Editing an antibody Fv against a DUF721 domain-containing protein

The target, a DUF721 domain-containing protein from Actinomycetota: MKKQKGPERINIEENSLGINFKKSEQIKNYFNKSSYPWKNDIVTGPLVNNVFIIYVNSKRLQDVIELESLKIINNIEKKLGFSVNSILVQLQNNQQK

The starting antibody Fv: VH: QVQLLESGAELARPGASVKLSCKASGYTFTDYTMQWVRQRPGQGLEWIGAIYPGDGSTRYSQKFKGKATLTADTSSSTASMQLSSLASEDSAVYYCARYEPFELYWGQGTSVTVSS VL: DIQMTQSPSSLSASLGGKVTITCKANQDIEKYVAWYQHKPGKGPRLLIYYAQKLESGISSRFSGSGSGRDYSFSISNLEPEDAATYYCLQSLSDYKTFGGGTKLEIK

Structure prediction before any mutation:
Amino acid sequence: MKKQKGPERINIEENSLGINFKKSEQIKNYFNKSSYPWKNDIVTGPLVNNVFIIYVNSKRLQDVIELESLKIINNIEKKLGFSVNSILVQLQNNQQK
Amino acid sequence: QVQLLESGAELARPGASVKLSCKASGYTFTDYTMQWVRQRPGQGLEWIGAIYPGDGSTRYSQKFKGKATLTADTSSSTASMQLSSLASEDSAVYYCARYEPFELYWGQGTSVTVSS
Amino acid sequence: DIQMTQSPSSLSASLGGKVTITCKANQDIEKYVAWYQHKPGKGPRLLIYYAQKLESGISSRFSGSGSGRDYSFSISNLEPEDAATYYCLQSLSDYKTFGGGTKLEIK
Repeated sequence: MKKQKGPERINIEENSLGINFKKSEQIKNYFNKSSYPWKNDIVTGPLVNNVFIIYVNSKRLQDVIELESLKIINNIEKKLGFSVNSILVQLQNNQQK
Repeated sequence: QVQLLESGAELARPGASVKLSCKASGYTFTDYTMQWVRQRPGQGLEWIGAIYPGDGSTRYSQKFKGKATLTADTSSSTASMQLSSLASEDSAVYYCARYEPFELYWGQGTSVTVSS
Repeated sequence: DIQMTQSPSSLSASLGGKVTITCKANQDIEKYVAWYQHKPGKGPRLLIYYAQKLESGISSRFSGSGSGRDYSFSISNLEPEDAATYYCLQSLSDYKTFGGGTKLEIK
């Protein structure tokens, strides 16, 4: 079950600046098929110069993904067969305090 | 500021039904799952179920299937729980709580008393 | 169904002391556990999430640890306001499960 609407998508310009669109879609599909309980609470961004961007609306989720990023990267590389140097988690402010 | 305002206390007879409401404000109602939890006197917290107002999907604890029915009215930003076939063991404080990863934002609670 | 067995069900401790509460899941819950404080007349208050992460604004006297099926929660340097009931909550599943609770008295 979807538990919340994810953050708004950031439009990505068609003239890629280091974006690997095919690998970006492969990682998106990896998360969609994953068992992470937060998989529906994120929006996957592009893979830019081997840095994969994830957008979140929750500081707690940002902290958890950052804490587990090396494990997540290892899982991605094992499943998909290409390298990911790091995960950049960007917090979008969707909460009014 | 996120606010969840639950309906007032209920007094019911065994076998009756009650409908509890939870009016949300301070956020986009359809963007977050609303969950329901109860606490019977002297007992711990029990998770009842959840509804995602964005698509109307629900989940129920096995214990509360057939007892609780969750609905959401997006035009009034109100989640509701109907409790049917009330018995004395249904006397409790009922909470609505908005989901966020790793946390629930809680309402103040609604007391339901079932007495003959 | 994921079940959470919390112990002890109650305990008493002295001001300035330390207590530890445990929760055991019936399956690996991968650190998706939170710890809540609940006082009568109020909604529960999040203290610890993801087994070990301290919530913003919460005293570092509260801590959590664990992995797999076994999780612990501790309060050090006990203060009078720590008297409350504490719950673990598993968040691995869409079907949430609370532990049975631990009522803490401060003497």

All structures and binding effects described here were computed, and none was measured. Binder residues carry H: for the heavy chain or L: for the light, and target residues have no prefix. Numbering is sequential along each chain rather than by an antibody scheme.

The site combined a helical face, from Arg60 to Glu68, with loops at Pro37 and Trp38 and at the N-terminus. In the starting model, acidic binder residues paired with Arg60, L:Tyr49 and L:Tyr50 lay along the helix, and L:Tyr32 met Pro37 and Trp38. Each candidate was made from, and compared with, the best design so far, called the parent sequence. Only edits that beat it were carried forward.

The first candidate, H:Thr58→Glu/L:Tyr50→Arg/L:Asp94→Asn, was far less likely to bind, by the model. No reliable pose emerged. L:Tyr50, in CDR-L2, had covered Val64, Leu67 and Glu68, while the other residues only grazed Met1. Losing the tyrosine was a plausible cause, though the edits could not be separated.

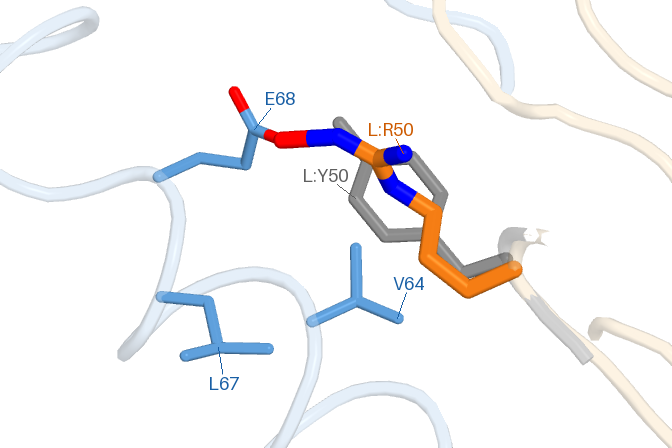
L:Tyr50→Arg beside Val64, Leu67 and Glu68, with the old side chain gray, the new one orange and target residues blue. Here and below, any dashes link polar atoms that lie close in one sampled model; the text counts only contacts that most of the models share.

With H:Thr33→Asn in CDR-H1, the modelled interface deteriorated. Threonine had brushed Met1 and Lys2, whereas asparagine made no lasting contact. The pose shifted, and H:Phe102 left Arg60 and Leu61, suggesting that the small, branched threonine helped position the neighboring loop.

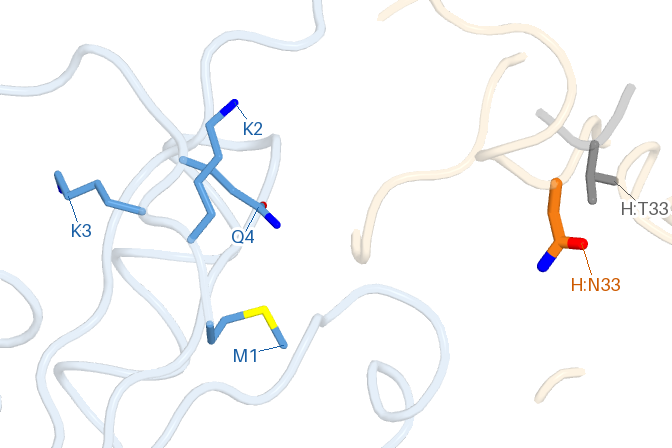
H:Thr33→Asn near Met1, Lys2, Lys3 and Gln4.

H:Tyr52→Phe/H:Tyr99→Pro/H:Phe102→Glu was predicted to be severely damaging, and the model could not place the binder with confidence. H:Tyr52 had rested on Lys2. In CDR-H3, H:Tyr99 had hydrogen-bonded to Asp41, and H:Phe102 had touched Arg60, Leu61 and Val64. Proline may have distorted that loop, or glutamate may have suited the greasy patch poorly.

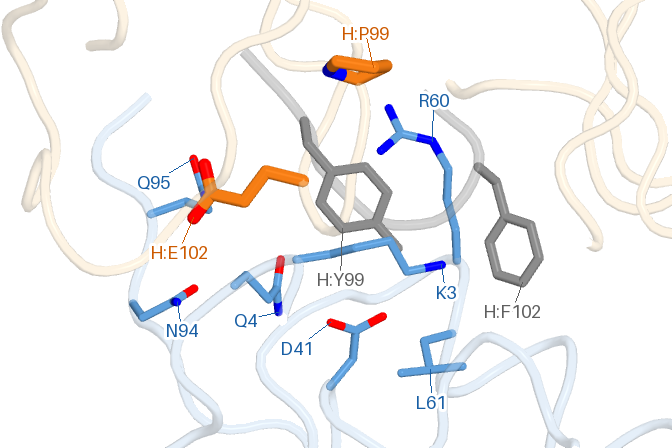
H:Phe102→Glu and H:Tyr99→Pro laid onto the parent's pose, with target residues including Asp41, Arg60 and Leu61.

Predicted affinity fell with L:Tyr50→Lys. Lysine still reached Val64, Leu67 and Glu68, and replaced the hydrogen bond to Glu68 with a salt bridge. A flexible chain probably covered the helix less well than a flat ring, and L:Glu30 also came close to the like-charged Glu68.

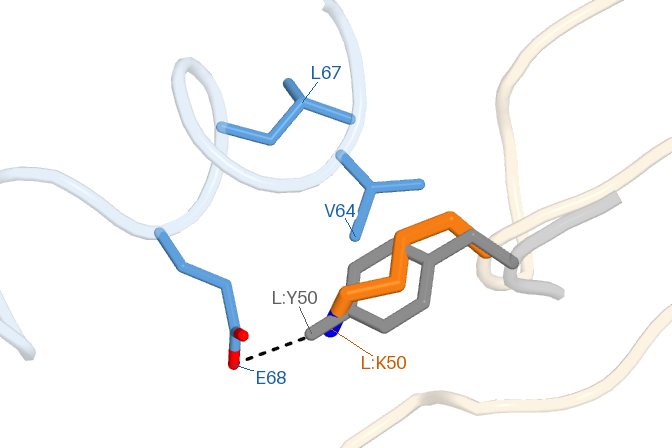
L:Tyr50→Lys against Val64, Leu67 and Glu68.

L:Lys53→Leu, also in CDR-L2, outperformed the parent sequence in silico and was carried forward. Lysine had only skimmed Asp63, while leucine settled against Leu67. Covering that exposed hydrophobic side chain apparently outweighed lost contacts with Arg60 and Leu61 elsewhere.

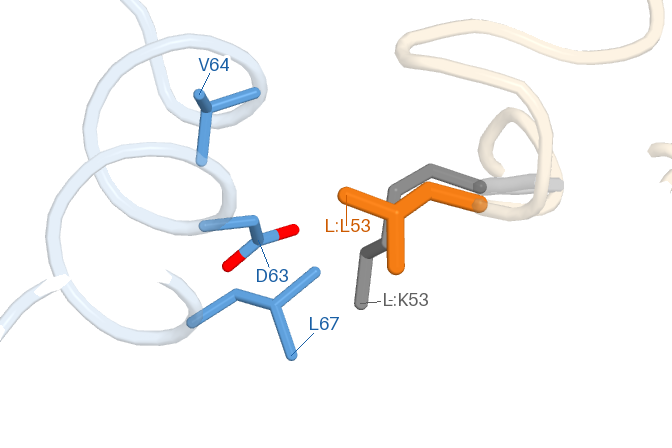
L:Lys53→Leu near Asp63, Val64 and Leu67.

H:Phe102→Tyr made binding less likely, by the model. Phenylalanine had leaned on Val64, but tyrosine found no stable contact, and the backbone hydrogen bond from H:Pro101 to Arg60 disappeared. The extra hydroxyl seemed hard to accommodate in this parent sequence.

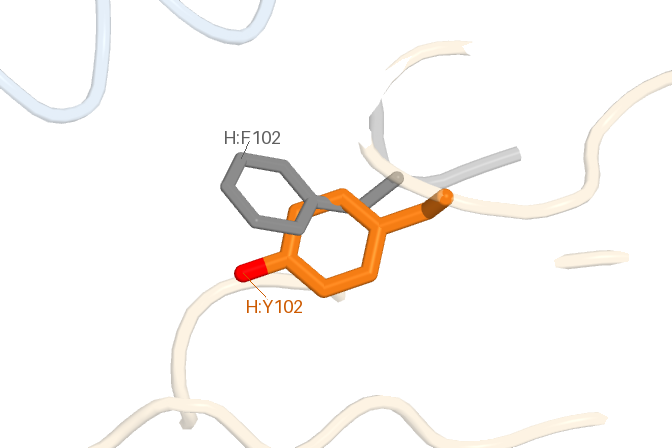
H:Phe102→Tyr, with the old binder laid onto the new pose and no target residue near enough to draw.

Next, L:Tyr32→Met/L:Ser91→Pro/L:Ser93→Ala underperformed in silico. In CDR-L1, methionine retained the contact with Pro37 but lost both the packing and the hydrogen bond with Trp38. The CDR-L3 serines had been marginal neighbors of Pro37, and their replacements held no contact. The tyrosine looked like the main loss, although proline could also have altered its loop.

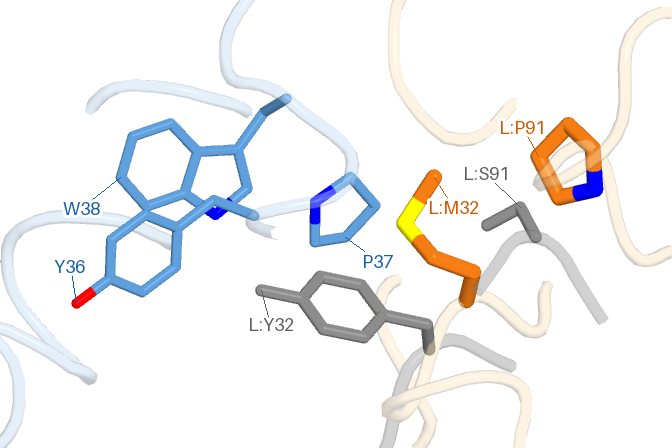
L:Tyr32→Met and L:Ser91→Pro near Tyr36, Pro37 and Trp38.

Predicted affinity dropped sharply with H:Pro101→Ala/L:Tyr50→Arg/L:Leu53→Ile. Alanine kept the backbone bond to Arg60 but lost Ser58 and Asp41. Arginine formed a salt bridge with Glu68 yet let go of Leu67, which isoleucine scarcely reached. Uncovering Leu67 may have been costly, but no single edit could be blamed.

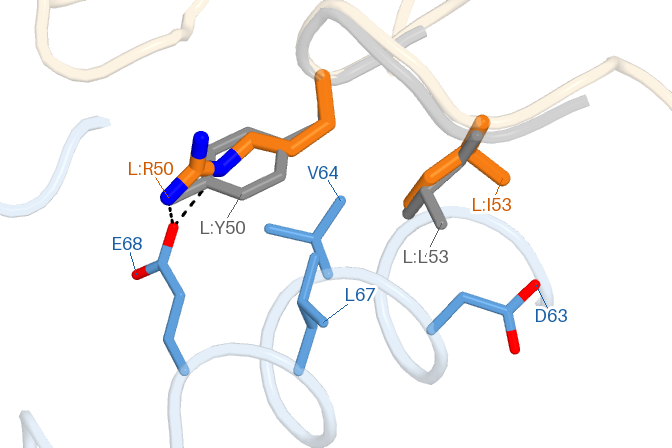
L:Tyr50→Arg and L:Leu53→Ile beside Asp63, Val64, Leu67 and Glu68.

L:Tyr32→Ile was predicted to be damaging. Like methionine, isoleucine touched Pro37 but abandoned Trp38, and H:Pro101 again lost its bond to Arg60. Hydrophobic bulk was apparently no substitute for a ring that could both lie against Trp38 and hydrogen-bond to it.

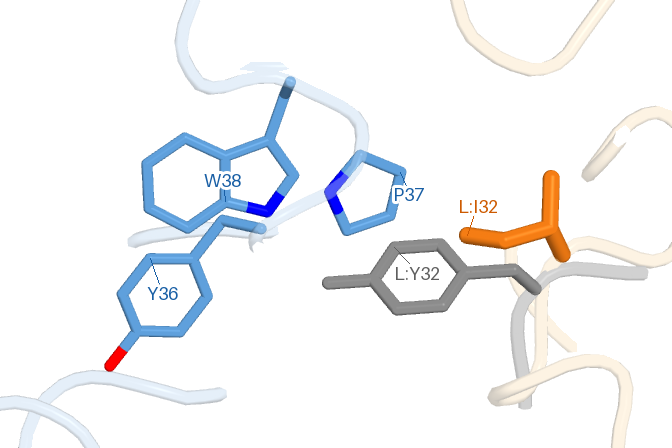
L:Tyr32→Ile near Tyr36, Pro37 and Trp38.

The modelled interface improved with L:Leu92→Arg in CDR-L3, and this candidate became the parent sequence. Leucine had by then made only glancing contact with Pro37. Arginine hydrogen-bonded to Ser35, including its backbone, so a long hydrogen-bond donor seemed better matched to this polar edge of the loop.

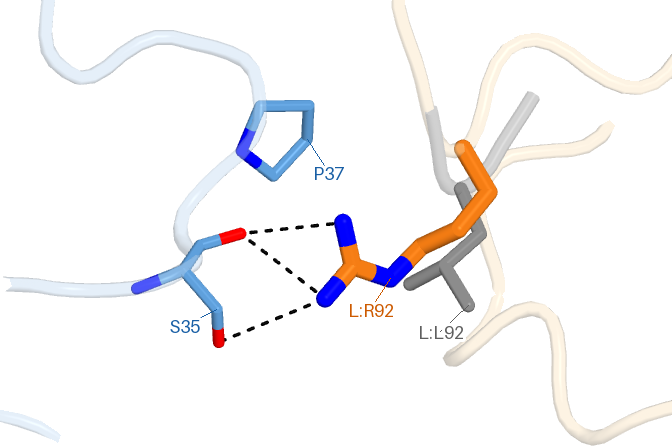
L:Leu92→Arg beside Ser35 and Pro37.

L:Tyr50→Leu underperformed by a wide margin in silico. Leucine preserved the contacts with Val64, Leu67 and Glu68 but could not hydrogen-bond. The pose moved, breaking the L:Lys31 salt bridge to Glu68 and the L:Tyr49 bond to Asp63. Together with the lysine result, this suggested that the position needed both a ring and a polar tip.

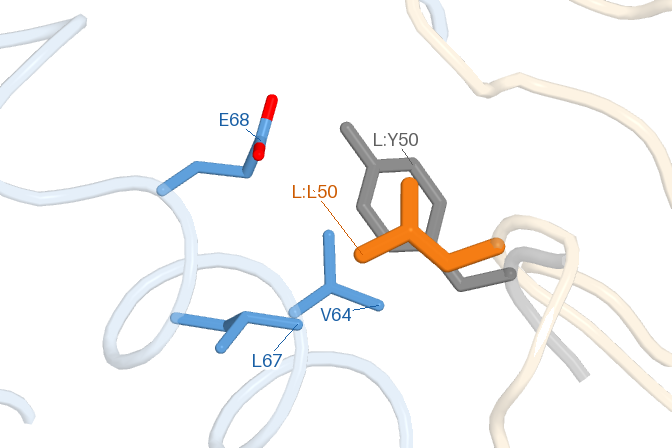
L:Tyr50→Leu against Val64, Leu67 and Glu68.

H:Arg59→Asn in CDR-H2 was predicted to be tolerated, with no clear gain, so it was not kept. Arginine had lain against Met1, and the shorter asparagine did not. That contact apparently contributed little.

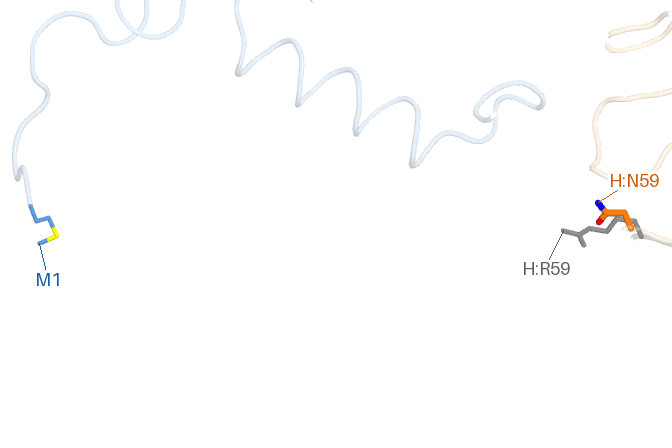
H:Arg59→Asn near Met1.

With L:Asp94→Tyr in CDR-L3, predicted affinity fell. Aspartate had touched Met1 and hydrogen-bonded to its backbone, while tyrosine made no persistent contact. The pose shifted, and CDR-H3 lost its backbone bonds to Arg60. A compact acid probably suited the positively charged N-terminus better than a bulky ring.

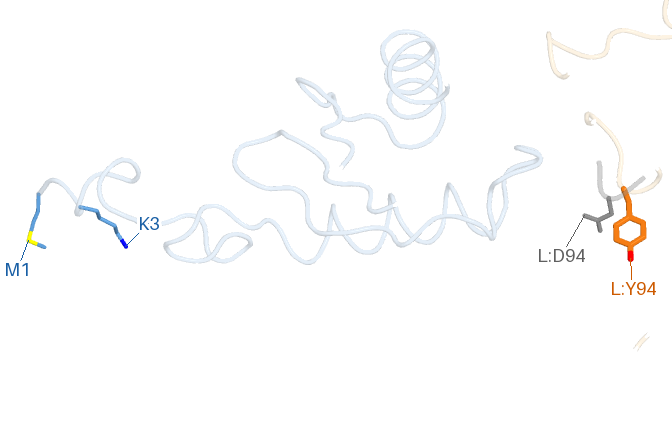
L:Asp94→Tyr near Met1 and Lys3.

L:Gln52→Arg in CDR-L2 left predicted affinity about the same, and the parent sequence stayed. Arginine had less contact with Leu67 than glutamine, but in the shifted pose H:Glu100 gained a salt bridge to Arg60. These changes may have offset each other.

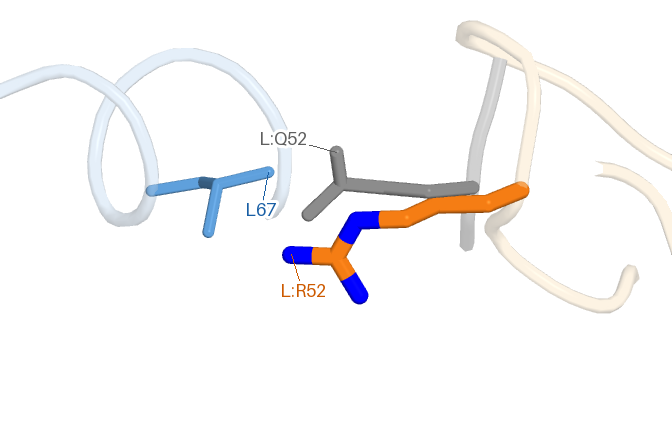
L:Gln52→Arg beside Leu67.

H:Tyr52→Asp/H:Phe102→Tyr/L:Lys96→Trp was predicted to be advantageous and was carried forward. In CDR-L3, L:Lys96 had sat close to the like-charged Lys3, and tryptophan replaced that repulsion with a broad surface for the lysine to lie on. H:Asp52 kept only a faint touch on Met1 and Lys2, where tyrosine had rested on Lys2. H:Tyr102 met Val64, whereas phenylalanine had been against Arg60. Making the binder less positive near this basic segment plausibly helped, but no edit could be credited separately, and H:Phe102→Tyr alone had underperformed in an earlier parent.

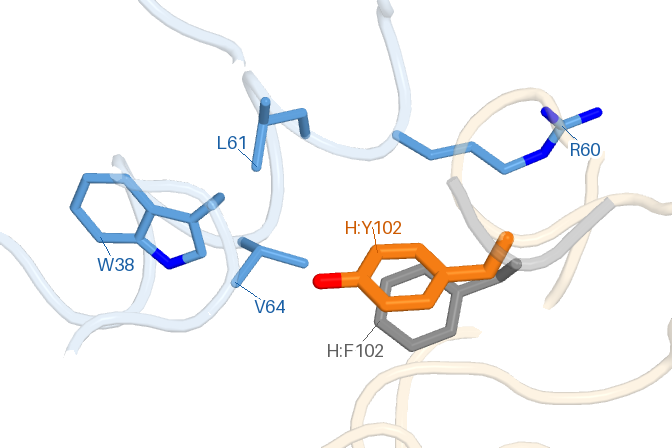
H:Phe102→Tyr among Trp38, Arg60, Leu61 and Val64.

The modelled interface deteriorated greatly with H:Ser57→Gln/L:Leu53→Tyr/L:Asp94→Gly. Glutamine lost serine's slight contact with Met1. Tyrosine touched only Leu67, where leucine had also reached Asp63 and Val64. Glycine gave up aspartate's hold on Met1 and its salt bridge to Lys3. The pose shifted, perhaps because the helix and N-terminal contacts were weakened together.

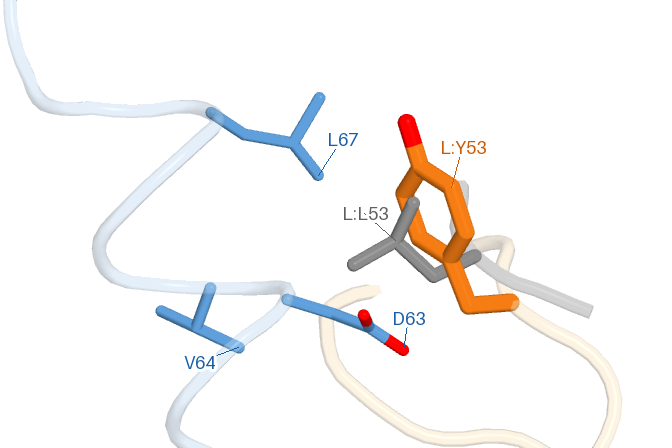
L:Leu53→Tyr beside Asp63, Val64 and Leu67.

The best design overall carried L:Lys53→Leu, L:Leu92→Arg and H:Tyr52→Asp/H:Phe102→Tyr/L:Lys96→Trp. By the model it was far more likely to bind than the starting Fv, and its interface was predicted with confidence.

Its sequence: VH: QVQLLESGAELARPGASVKLSCKASGYTFTDYTMQWVRQRPGQGLEWIGAIDPGDGSTRYSQKFKGKATLTADTSSSTASMQLSSLASEDSAVYYCARYEPYELYWGQGTSVTVSS VL: DIQMTQSPSSLSASLGGKVTITCKANQDIEKYVAWYQHKPGKGPRLLIYYAQLLESGISSRFSGSGSGRDYSFSISNLEPEDAATYYCLQSRSDYWTFGGGTKLEIK

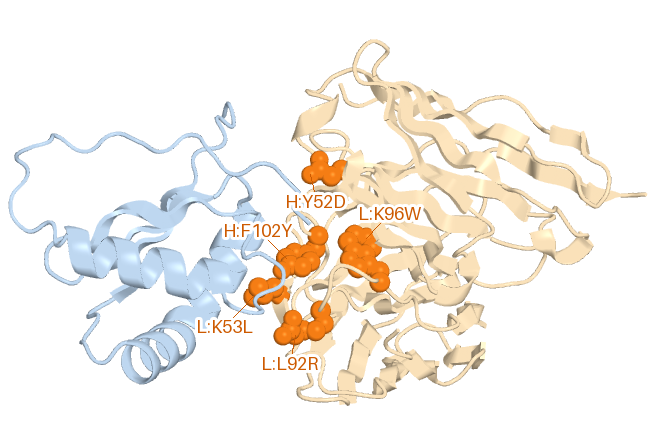
The whole final complex, with the target pale blue, the binder pale orange and side chains that differ from the start as orange spheres.

On this target's helix, the predictions favored hydrophobic cover for Val64 and Leu67, with polar partners around it. That meant leucine at L:53 and a tyrosine at L:50 bonded to Glu68, supported by L:Tyr49 at Asp63 and L:Lys31 at Glu68. Arg60 was held by the acidic L:Glu55 and by the CDR-H3 backbone at H:Glu100 and H:Pro101.

On the loops, they favored tyrosine at L:32 for Pro37 and Trp38, and a long hydrogen-bond donor, arginine, at L:92 for Ser35. The lysine-rich N-terminus was best met by a small acid at L:94 and threonine at H:33, with tryptophan at L:96 supported only as part of a combination. H:59 and L:52 each tolerated the one replacement tried.

The predictions argued against replacing the tyrosines at L:32 and L:50, even to gain a salt bridge, against a bulky ring at L:94, and probably against positive charge beside Lys3. Tyrosine at H:102 was favored only in company, so edits there needed judging together with the rest of the sequence.